Researcher: The starting design is an antibody Fv against cytochrome c oxidase assembly protein subunit 17 from Agaricomycotina. How does it sit?

Target: MVSLVANSSQVSSPATTLPPRPTSSSPDATAKEVNPLNPNNLKPCCACPETKQARDDCFIKSAPGEGETNCRDFIEAHKACMRGYGFKV

Starting design: VH: EVQLVQSGAEVKKPGESLKISCKGSGYLGIDFYIAWVRQMPGKGLEWMGMIEPEESDTRYSPSFQGQVTISADKSITTAYLQWSSLKASDTAMYYCARVLSSYGNALKYWGQGTLVTVSS VL: DIVMTQTPLSSPVTLGQPASISCRSSQSLVNSKGNNLLSWLQQRPGQPPRLLIYKASNPLSGVPDRFSGSGAGTDFTLKISRVEAEDVGVYYCMQALQEPWTFGGGTKVEIK

Co-folded model of the target and the binder:
């Protein structure tokens, strides 16, 4: 007879240890590299809030289809700020 | 001009897979989210989730978590909505829309919609 | 989840007369900056939704001045001062303060 009874009364130690994550020199795509231009790892939504707001203010005021033309200077200002964080725009 | 163009209507059978697309054109920046919204026949609107394509920051409504996959290809400014196994209850119109985060997450730009029909 | 309740479900209106649509949320929609994260959408028959009002009371460029939004906190109103034939459709409120973002059930405006 095959027994499937596991020891259910075993008191196990809490396994709360953080496994040490080995730092590998191989290219591990799951590890994020620190970007010197963006050391706090700001997301695109959150880098450059002032130029983002100025661009978006211009777009919301623009009639449909006119934003890109009307807001070109604001678009370029936001891109310039984003490039300062190392974003490729 | 900013536009969102969706892939064409689909007629499918239950159990089949499907991936529909929403391609952005014009200036979108890299700081935007694309939301997916479902409208079942004769019903209201339901927010399914959204994605920011540059970082693949993906958010799901709990009602759709595990039911669909939202993804993006930032190189062609395209967002996707995907089912691994369609059900008849997935019959609906699916819209994509751009989130305007500076203005209360309003949805200013809408795709034309993709009608998905799932029937035996 | 924030529940959005719209009334009425249907609003048959004589051309040129006003329409008023109510949206009530189960929680305040005010964010930390004092903004109400409430939008109003119009969906004409056979068309995608169209944004009319953002942050409760701000009309988008190109939206006719007969449309106005008001309210704060949990109670919001969309008014159409003089309904025209082109205003026929379904109107939705949407909150985007808290994920999942949620819509009201819709109000059908039609000419009687």
């Amino acid at each position: 007879m095959v027994s499937l009874v596991a020891n259910s009364s075993q008191v196990s130690s809490p396994a709360t240890t953080l496994p040490p994550r080995p730092t590998s020199s191989s290219p591990d795509a799951t590890a994020k590299e620190v970007n010197p231009l963006n050391p706090n790892n700001l997301k695109p939504c959150c880098a450059c809030p002032e130029t983002k707001q100025a661009r978006d203010d211009c777009f919301i005021k623009s009639a449909p289809g006119e934003g890109e033309t009307n807001c070109r200077d604001f678009i370029e200002a936001h891109k310039a700020c984003m490039r300062g964080y190392g974003f490729k725009v | 001009e900013v536009q969102l163009v969706q892939s064409g209507a689909e007629v499918k059978k239950p159990g089949e897979s499907l991936k529909i697309s929403c391609k952005g054109s014009g200036y979108l920046g890299i700081d935007f989210y694309i939301a997916w919204v479902r409208q079942m026949p004769g019903k209201g609107l339901e927010w399914m989730g959204m994605i920011e394509p540059e970082e693949s920051d993906t958010r799901y409504s709990p009602s759709f978590q595990g039911q669909v996959t939202i993804s993006a290809d930032k190189s062609i400014t395209t967002a996707y909505l995907q089912w691994s196994s369609l059900k008849a209850s997935d019959t609906a119109m699916y819209y994509c829309a751009r989130v305007l985060s500076s203005y209360g997450n309003a949805l200013k730009y809408w795709g034309q919609g993709t009608l998905v029909t799932v029937s035996s | 989840d924030i529940v959005m309740t719209q009334t009425p479900l249907s609003s048959p209106v004589t051309l040129g007369q006003p329409a008023s649509i109510s949206c009530r949320s189960s929680q305040s929609l005010v964010n930390s900056k004092g903004n109400n994260l409430l939008s109003w959408l119009q969906q004409r028959p056979g068309q995608p939704p169209r944004l009319l009002i953002y942050k409760a009371s701000n009309p988008l460029s190109g939206v006719p001045d007969r449309f106005s939004g008001s309210g704060a906190g949990t109670d919001f109103t969309l008014k159409i001062s003089r309904v025209e034939a082109e205003d026929v459709g379904v109107y939705y409120c949407m909150q985007a303060l808290q994920e999942p973002w949620t819509f009201g059930g819709g109000t059908k405006v039609e000419i009687k």

Modeller: Every structure and binding outcome here is a prediction, with no measurement behind it. Numbering runs sequentially along each chain; binder residues are marked heavy or light, and the rest are the target's.

Heavy Y27 lies against R55, F59, E68, I75 and K79, while heavy I30 meets a hydrophobic patch of P44, M82, F87 and V89. Heavy D31 forms salt bridges with K52 and R55, and both chains surround I60. This is our first reference, and each round starts from the current one.

Researcher: What do heavy S101D and Y103L do?

Modeller: Computed binding goes up, making this the reference. Heavy D101 turns a hydrogen bond with K52 into a salt bridge, despite nearby D56. Heavy L103 keeps I60 but gives up the tyrosine's contacts with D56 and D57. The charge pair may outweigh those losses, though neither substitution is isolated.

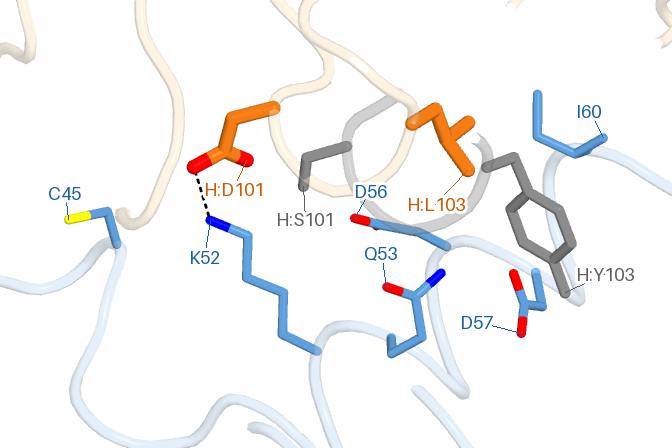
Heavy S101D and Y103L, old side chains gray and new ones orange, with target K52, D56, D57 and I60 in blue. Throughout, dashed lines are the polar contacts of just the one model drawn; only those that persist from model to model count as bonds in the text.

Researcher: And heavy L28M with E55D?

Modeller: They score above the reference, and both stay. Heavy 55 trades packing on P44 for a salt bridge with K43, and heavy E52 gains contacts with K43, P44 and C45. Heavy 28 has no stable contact either way. The shorter acid may let its loop settle around K43.

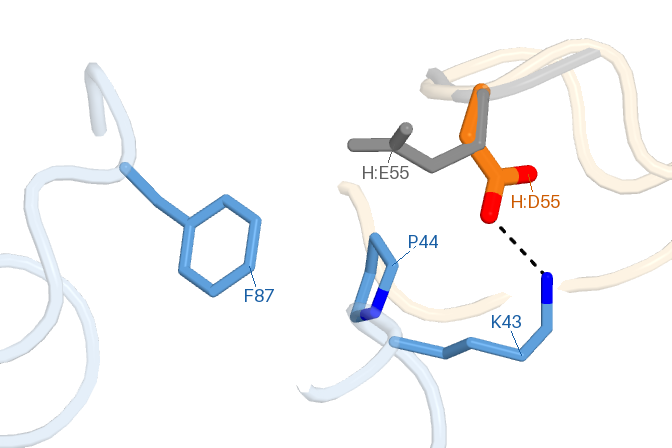
Heavy E55D beside target K43, P44 and F87.

Researcher: What about heavy G26P, Y27I and E54R?

Modeller: Computed binding goes down sharply, so the reference stands. The variant cannot be placed reliably. Removing heavy Y27's broad packing and hydrogen bond to R55 is one plausible cause.

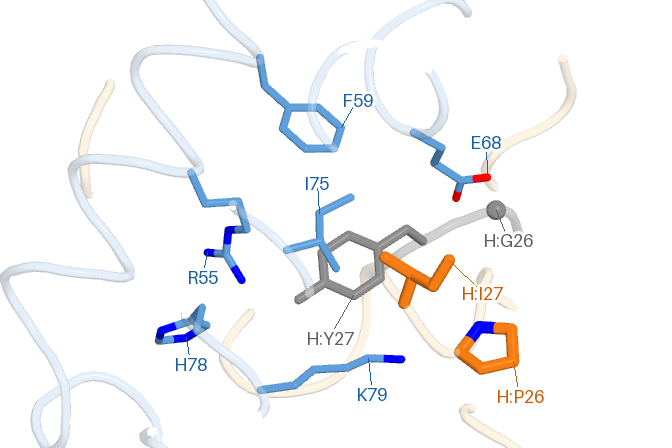
Heavy G26P and Y27I with target R55, F59, E68 and I75.

Researcher: Heavy K108R with light N35T?

Modeller: Computed binding is essentially unchanged, and neither is kept. The lysine's hydrogen bond to the F59 backbone gives way to glancing contact with I60 and S62, suggesting that bond matters little. Light 35 engages nothing steadily before or after.

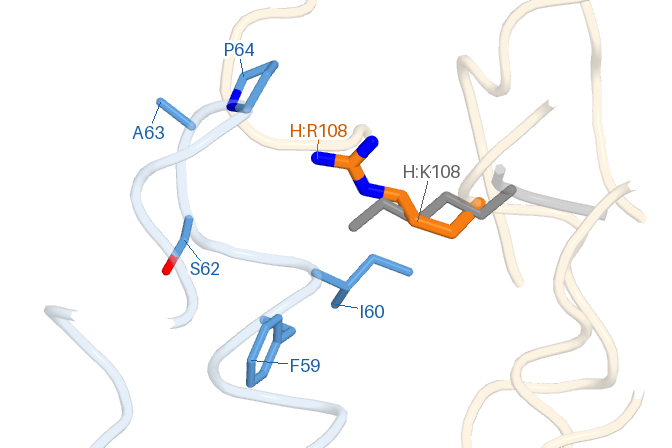
Heavy K108R near target F59, I60 and S62.

Researcher: How do heavy E52Y, D57E and D101S fare?

Modeller: They score far below the reference and are dropped. Heavy E57 still pairs with K43, but heavy Y52 only packs there, and heavy S101 returns to a hydrogen bond with K52. The pose shifts too. Losing charge pairs at both lysines may be the cost.

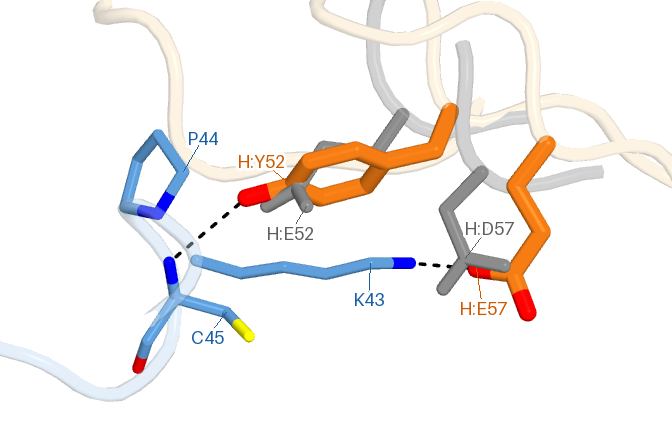
Heavy E52Y and D57E with target K43, P44 and C45.

Researcher: What happens with heavy Y27A and Y33R?

Modeller: Computed binding goes down steeply; neither stays. Heavy A27 holds E68 but loses R55, F59 and I75, probably because a methyl group cannot span that surface. Heavy 33 loses its faint contacts, and the binder moves.

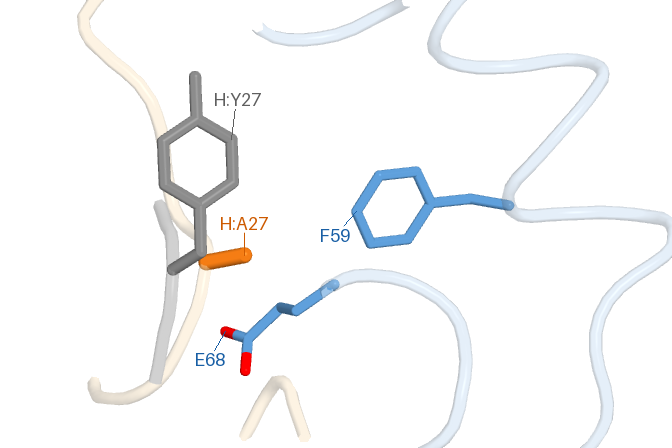
Heavy Y27A near target F59 and E68, with the old binder superposed on the new pose.

Researcher: And heavy E54D with light Y54L?

Modeller: The pair scores below the reference and is set aside. Heavy 54 still meets P44 and light 54 still meets I60, but the pose shifts and heavy E52 loses K43, P44 and C45. The cost seems indirect.

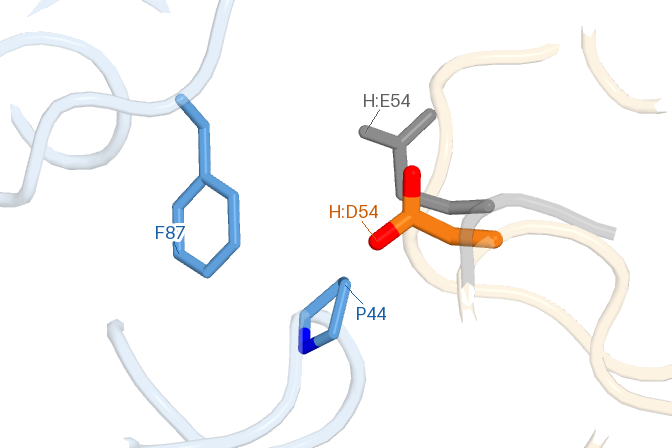
Heavy E54D beside target P44 and F87.

Researcher: What of heavy D55E and D101S?

Modeller: Computed binding goes down, so both aspartates remain. These reversions remove their salt bridges with K43 and K52, and heavy E52 also lets go of K43. Heavy E55 pairs with K32 instead, apparently without making up the difference.

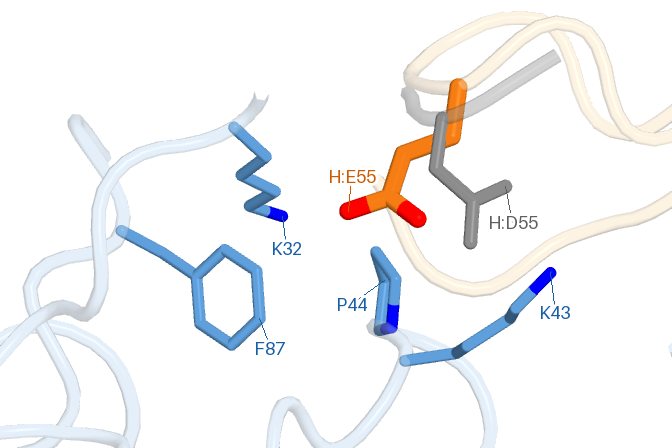
Heavy D55E with target K32, K43 and P44.

Researcher: Heavy D31N and R98L?

Modeller: This round scores far below the reference, which stays. Neutral heavy N31 keeps its hydrogen bonds but loses the salt bridges to K52 and R55, while heavy I30 slips off P44 and F87. Heavy L98 removes a positive charge near R55, but any relief seems outweighed.

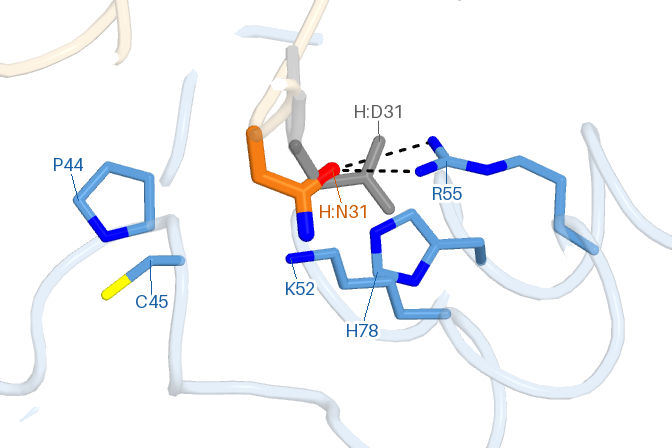
Heavy D31N among target K52, R55 and H78, with the old binder superposed on the new pose.

Researcher: What follows from heavy L100I and N105D with light P59R?

Modeller: Computed binding goes up, and all three enter the reference. None of these positions touches the target steadily, before or after. In the shifted pose, light S61 gains a hydrogen bond to the S62 backbone, while heavy D31 loses those to K52 and H78. The contacts don't explain the gain.

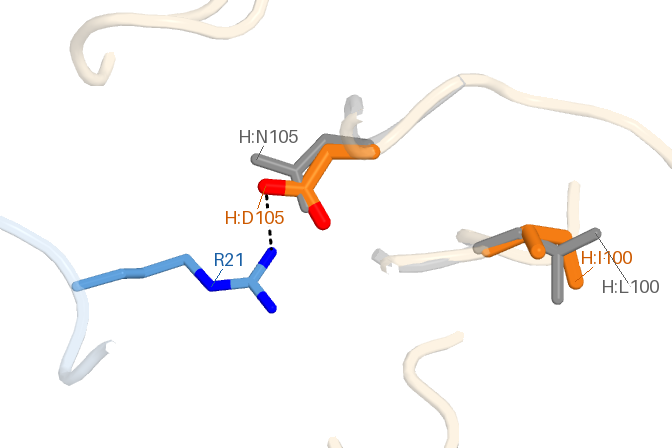
Heavy L100I and N105D with target R21, the old binder superposed on the new pose.

Researcher: Take heavy G26H and Y27I with light N31S.

Modeller: They score far below the reference and are discarded. With no dependable pose, new contacts are unknown, though losing the tyrosine is again a suspect.

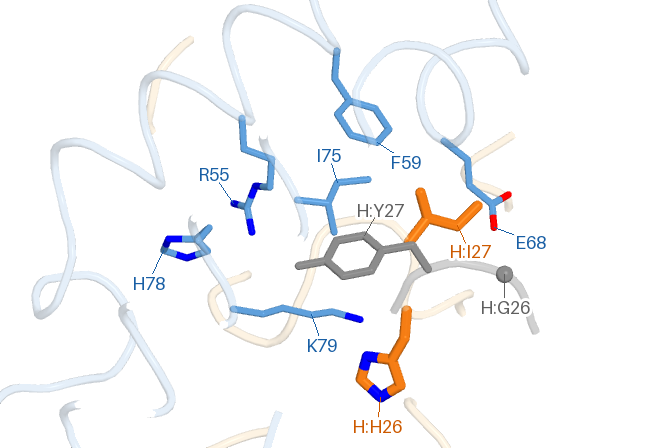
Heavy G26H and Y27I with target R55, F59, E68 and I75.

Researcher: How about heavy D55Y and S102N with light N31D?

Modeller: Computed binding goes down a long way, and the reference holds. The variant's placement is uncertain. Heavy D55 pairs with K43 and heavy S102 hydrogen-bonds to D56 in the reference, so larger replacements might disrupt either site.

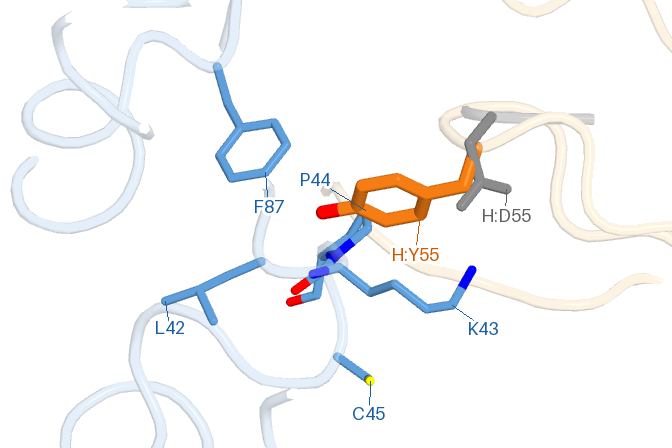
Heavy D55Y near target K43, P44 and F87, with the variant superposed on the earlier pose.

Researcher: Heavy G29P and P53V?

Modeller: They score below the reference and aren't kept. Heavy P29 gains packing on R55, and heavy 53 still lacks a stable contact. The pose shifts, breaking heavy E52's salt bridge with K43. Adding one proline and removing another may reshape the loops.

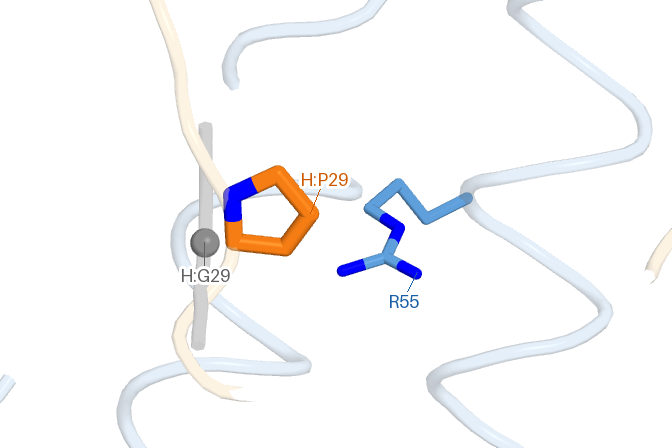
Heavy G29P beside target R55.

Researcher: What do heavy I30Y and light S32L give?

Modeller: Computed binding goes down sharply, so neither carries forward. Heavy Y30 retains M82 and V89 but loses P44 and F87, while light 32 remains unengaged. The ring probably fits this patch less well than compact, branched isoleucine.

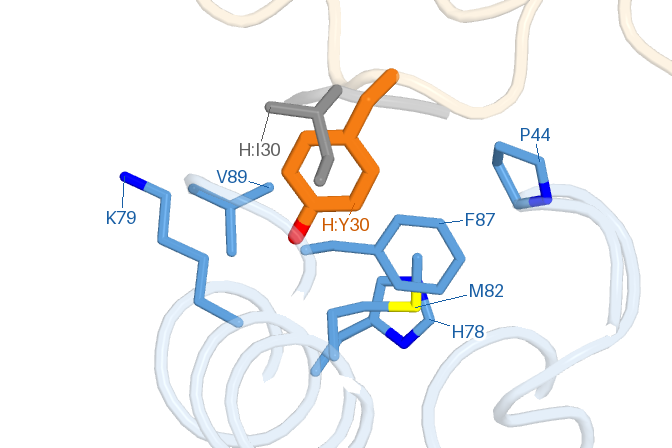
Heavy I30Y among target P44, M82, F87 and V89.

Researcher: And heavy Y27W with light S61G and E99D?

Modeller: The reference stays, as these score far below it. Tryptophan keeps most of the packing but loses K79 and the hydrogen bond to R55. Light G61 loses the bond to S62, and light D99 no longer grazes R21. The tyrosine hydroxyl may matter, though this round doesn't isolate it.

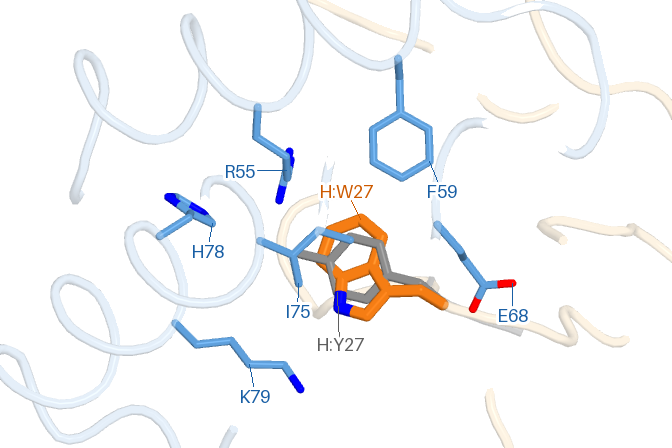
Heavy Y27W with target R55, F59, E68, I75 and K79.

Researcher: What about heavy I30Y with M50E?

Modeller: Computed binding goes down steeply, and both are dropped. Heavy E50 gains a salt bridge with R21, yet heavy Y30 loses F87 and the pose shifts. Both rounds with this tyrosine share those two effects, suggesting a poor fit.

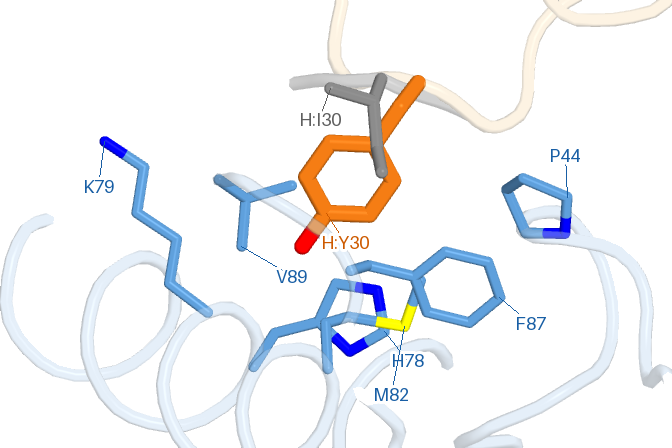
Heavy I30Y beside target P44, M82, F87 and V89.

Researcher: Heavy E52F, A106L and K108L?

Modeller: They score above the reference and replace it. Heavy F52 gives up the K43 salt bridge and lies against P44 and C45. Heavy 108 goes from grazing F59 to packing against I60, which heavy L106 now brushes. As the pose shifts, heavy D31 regains hydrogen bonds to K52 and H78 but loses its K52 salt bridge, and heavy D55 loses its own with K43. Added hydrophobic contact may compensate.

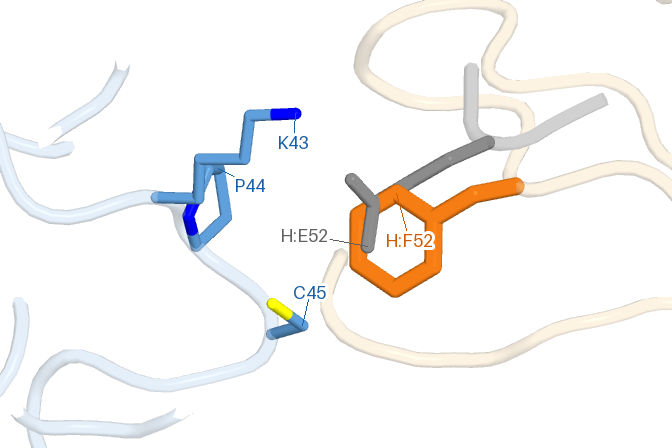
Heavy E52F with target K43, P44 and C45.

Researcher: Which design is best overall?

Modeller: That one, which scores far above the start and has a confidently predicted interface.

Final design: VH: EVQLVQSGAEVKKPGESLKISCKGSGYMGIDFYIAWVRQMPGKGLEWMGMIFPEDSDTRYSPSFQGQVTISADKSITTAYLQWSSLKASDTAMYYCARVIDSLGDLLLYWGQGTLVTVSS VL: DIVMTQTPLSSPVTLGQPASISCRSSQSLVNSKGNNLLSWLQQRPGQPPRLLIYKASNRLSGVPDRFSGSGAGTDFTLKISRVEAEDVGVYYCMQALQEPWTFGGGTKVEIK

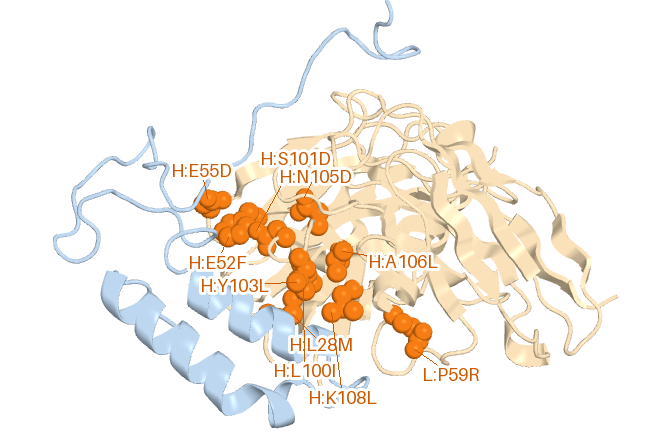
The whole final complex, target pale blue and binder pale orange, with side chains that differ from the start as orange spheres.

Researcher: What does this target want from a binder?

Modeller: Substitutions come in groups here, so individual preferences are inferred. The predictions favor tyrosine at heavy 27, spanning F59, E68 and I75 and hydrogen-bonding to R55, and isoleucine at heavy 30 against P44, M82, F87 and V89. They favor acids facing the target's basic residues: heavy D31 at R55, heavy D101 at K52 and, in the final pose, heavy D105 and light E99 at R21. Hydrophobic side chains suit heavy 52, over P44 and C45, and heavy 103 and 108, around I60. With that packing present, salt bridges to K43 appear dispensable.

They disfavor replacing heavy Y27, putting tyrosine at heavy 30, neutralizing heavy 31 or 101, and rearranging glycines and prolines in the first two heavy loops.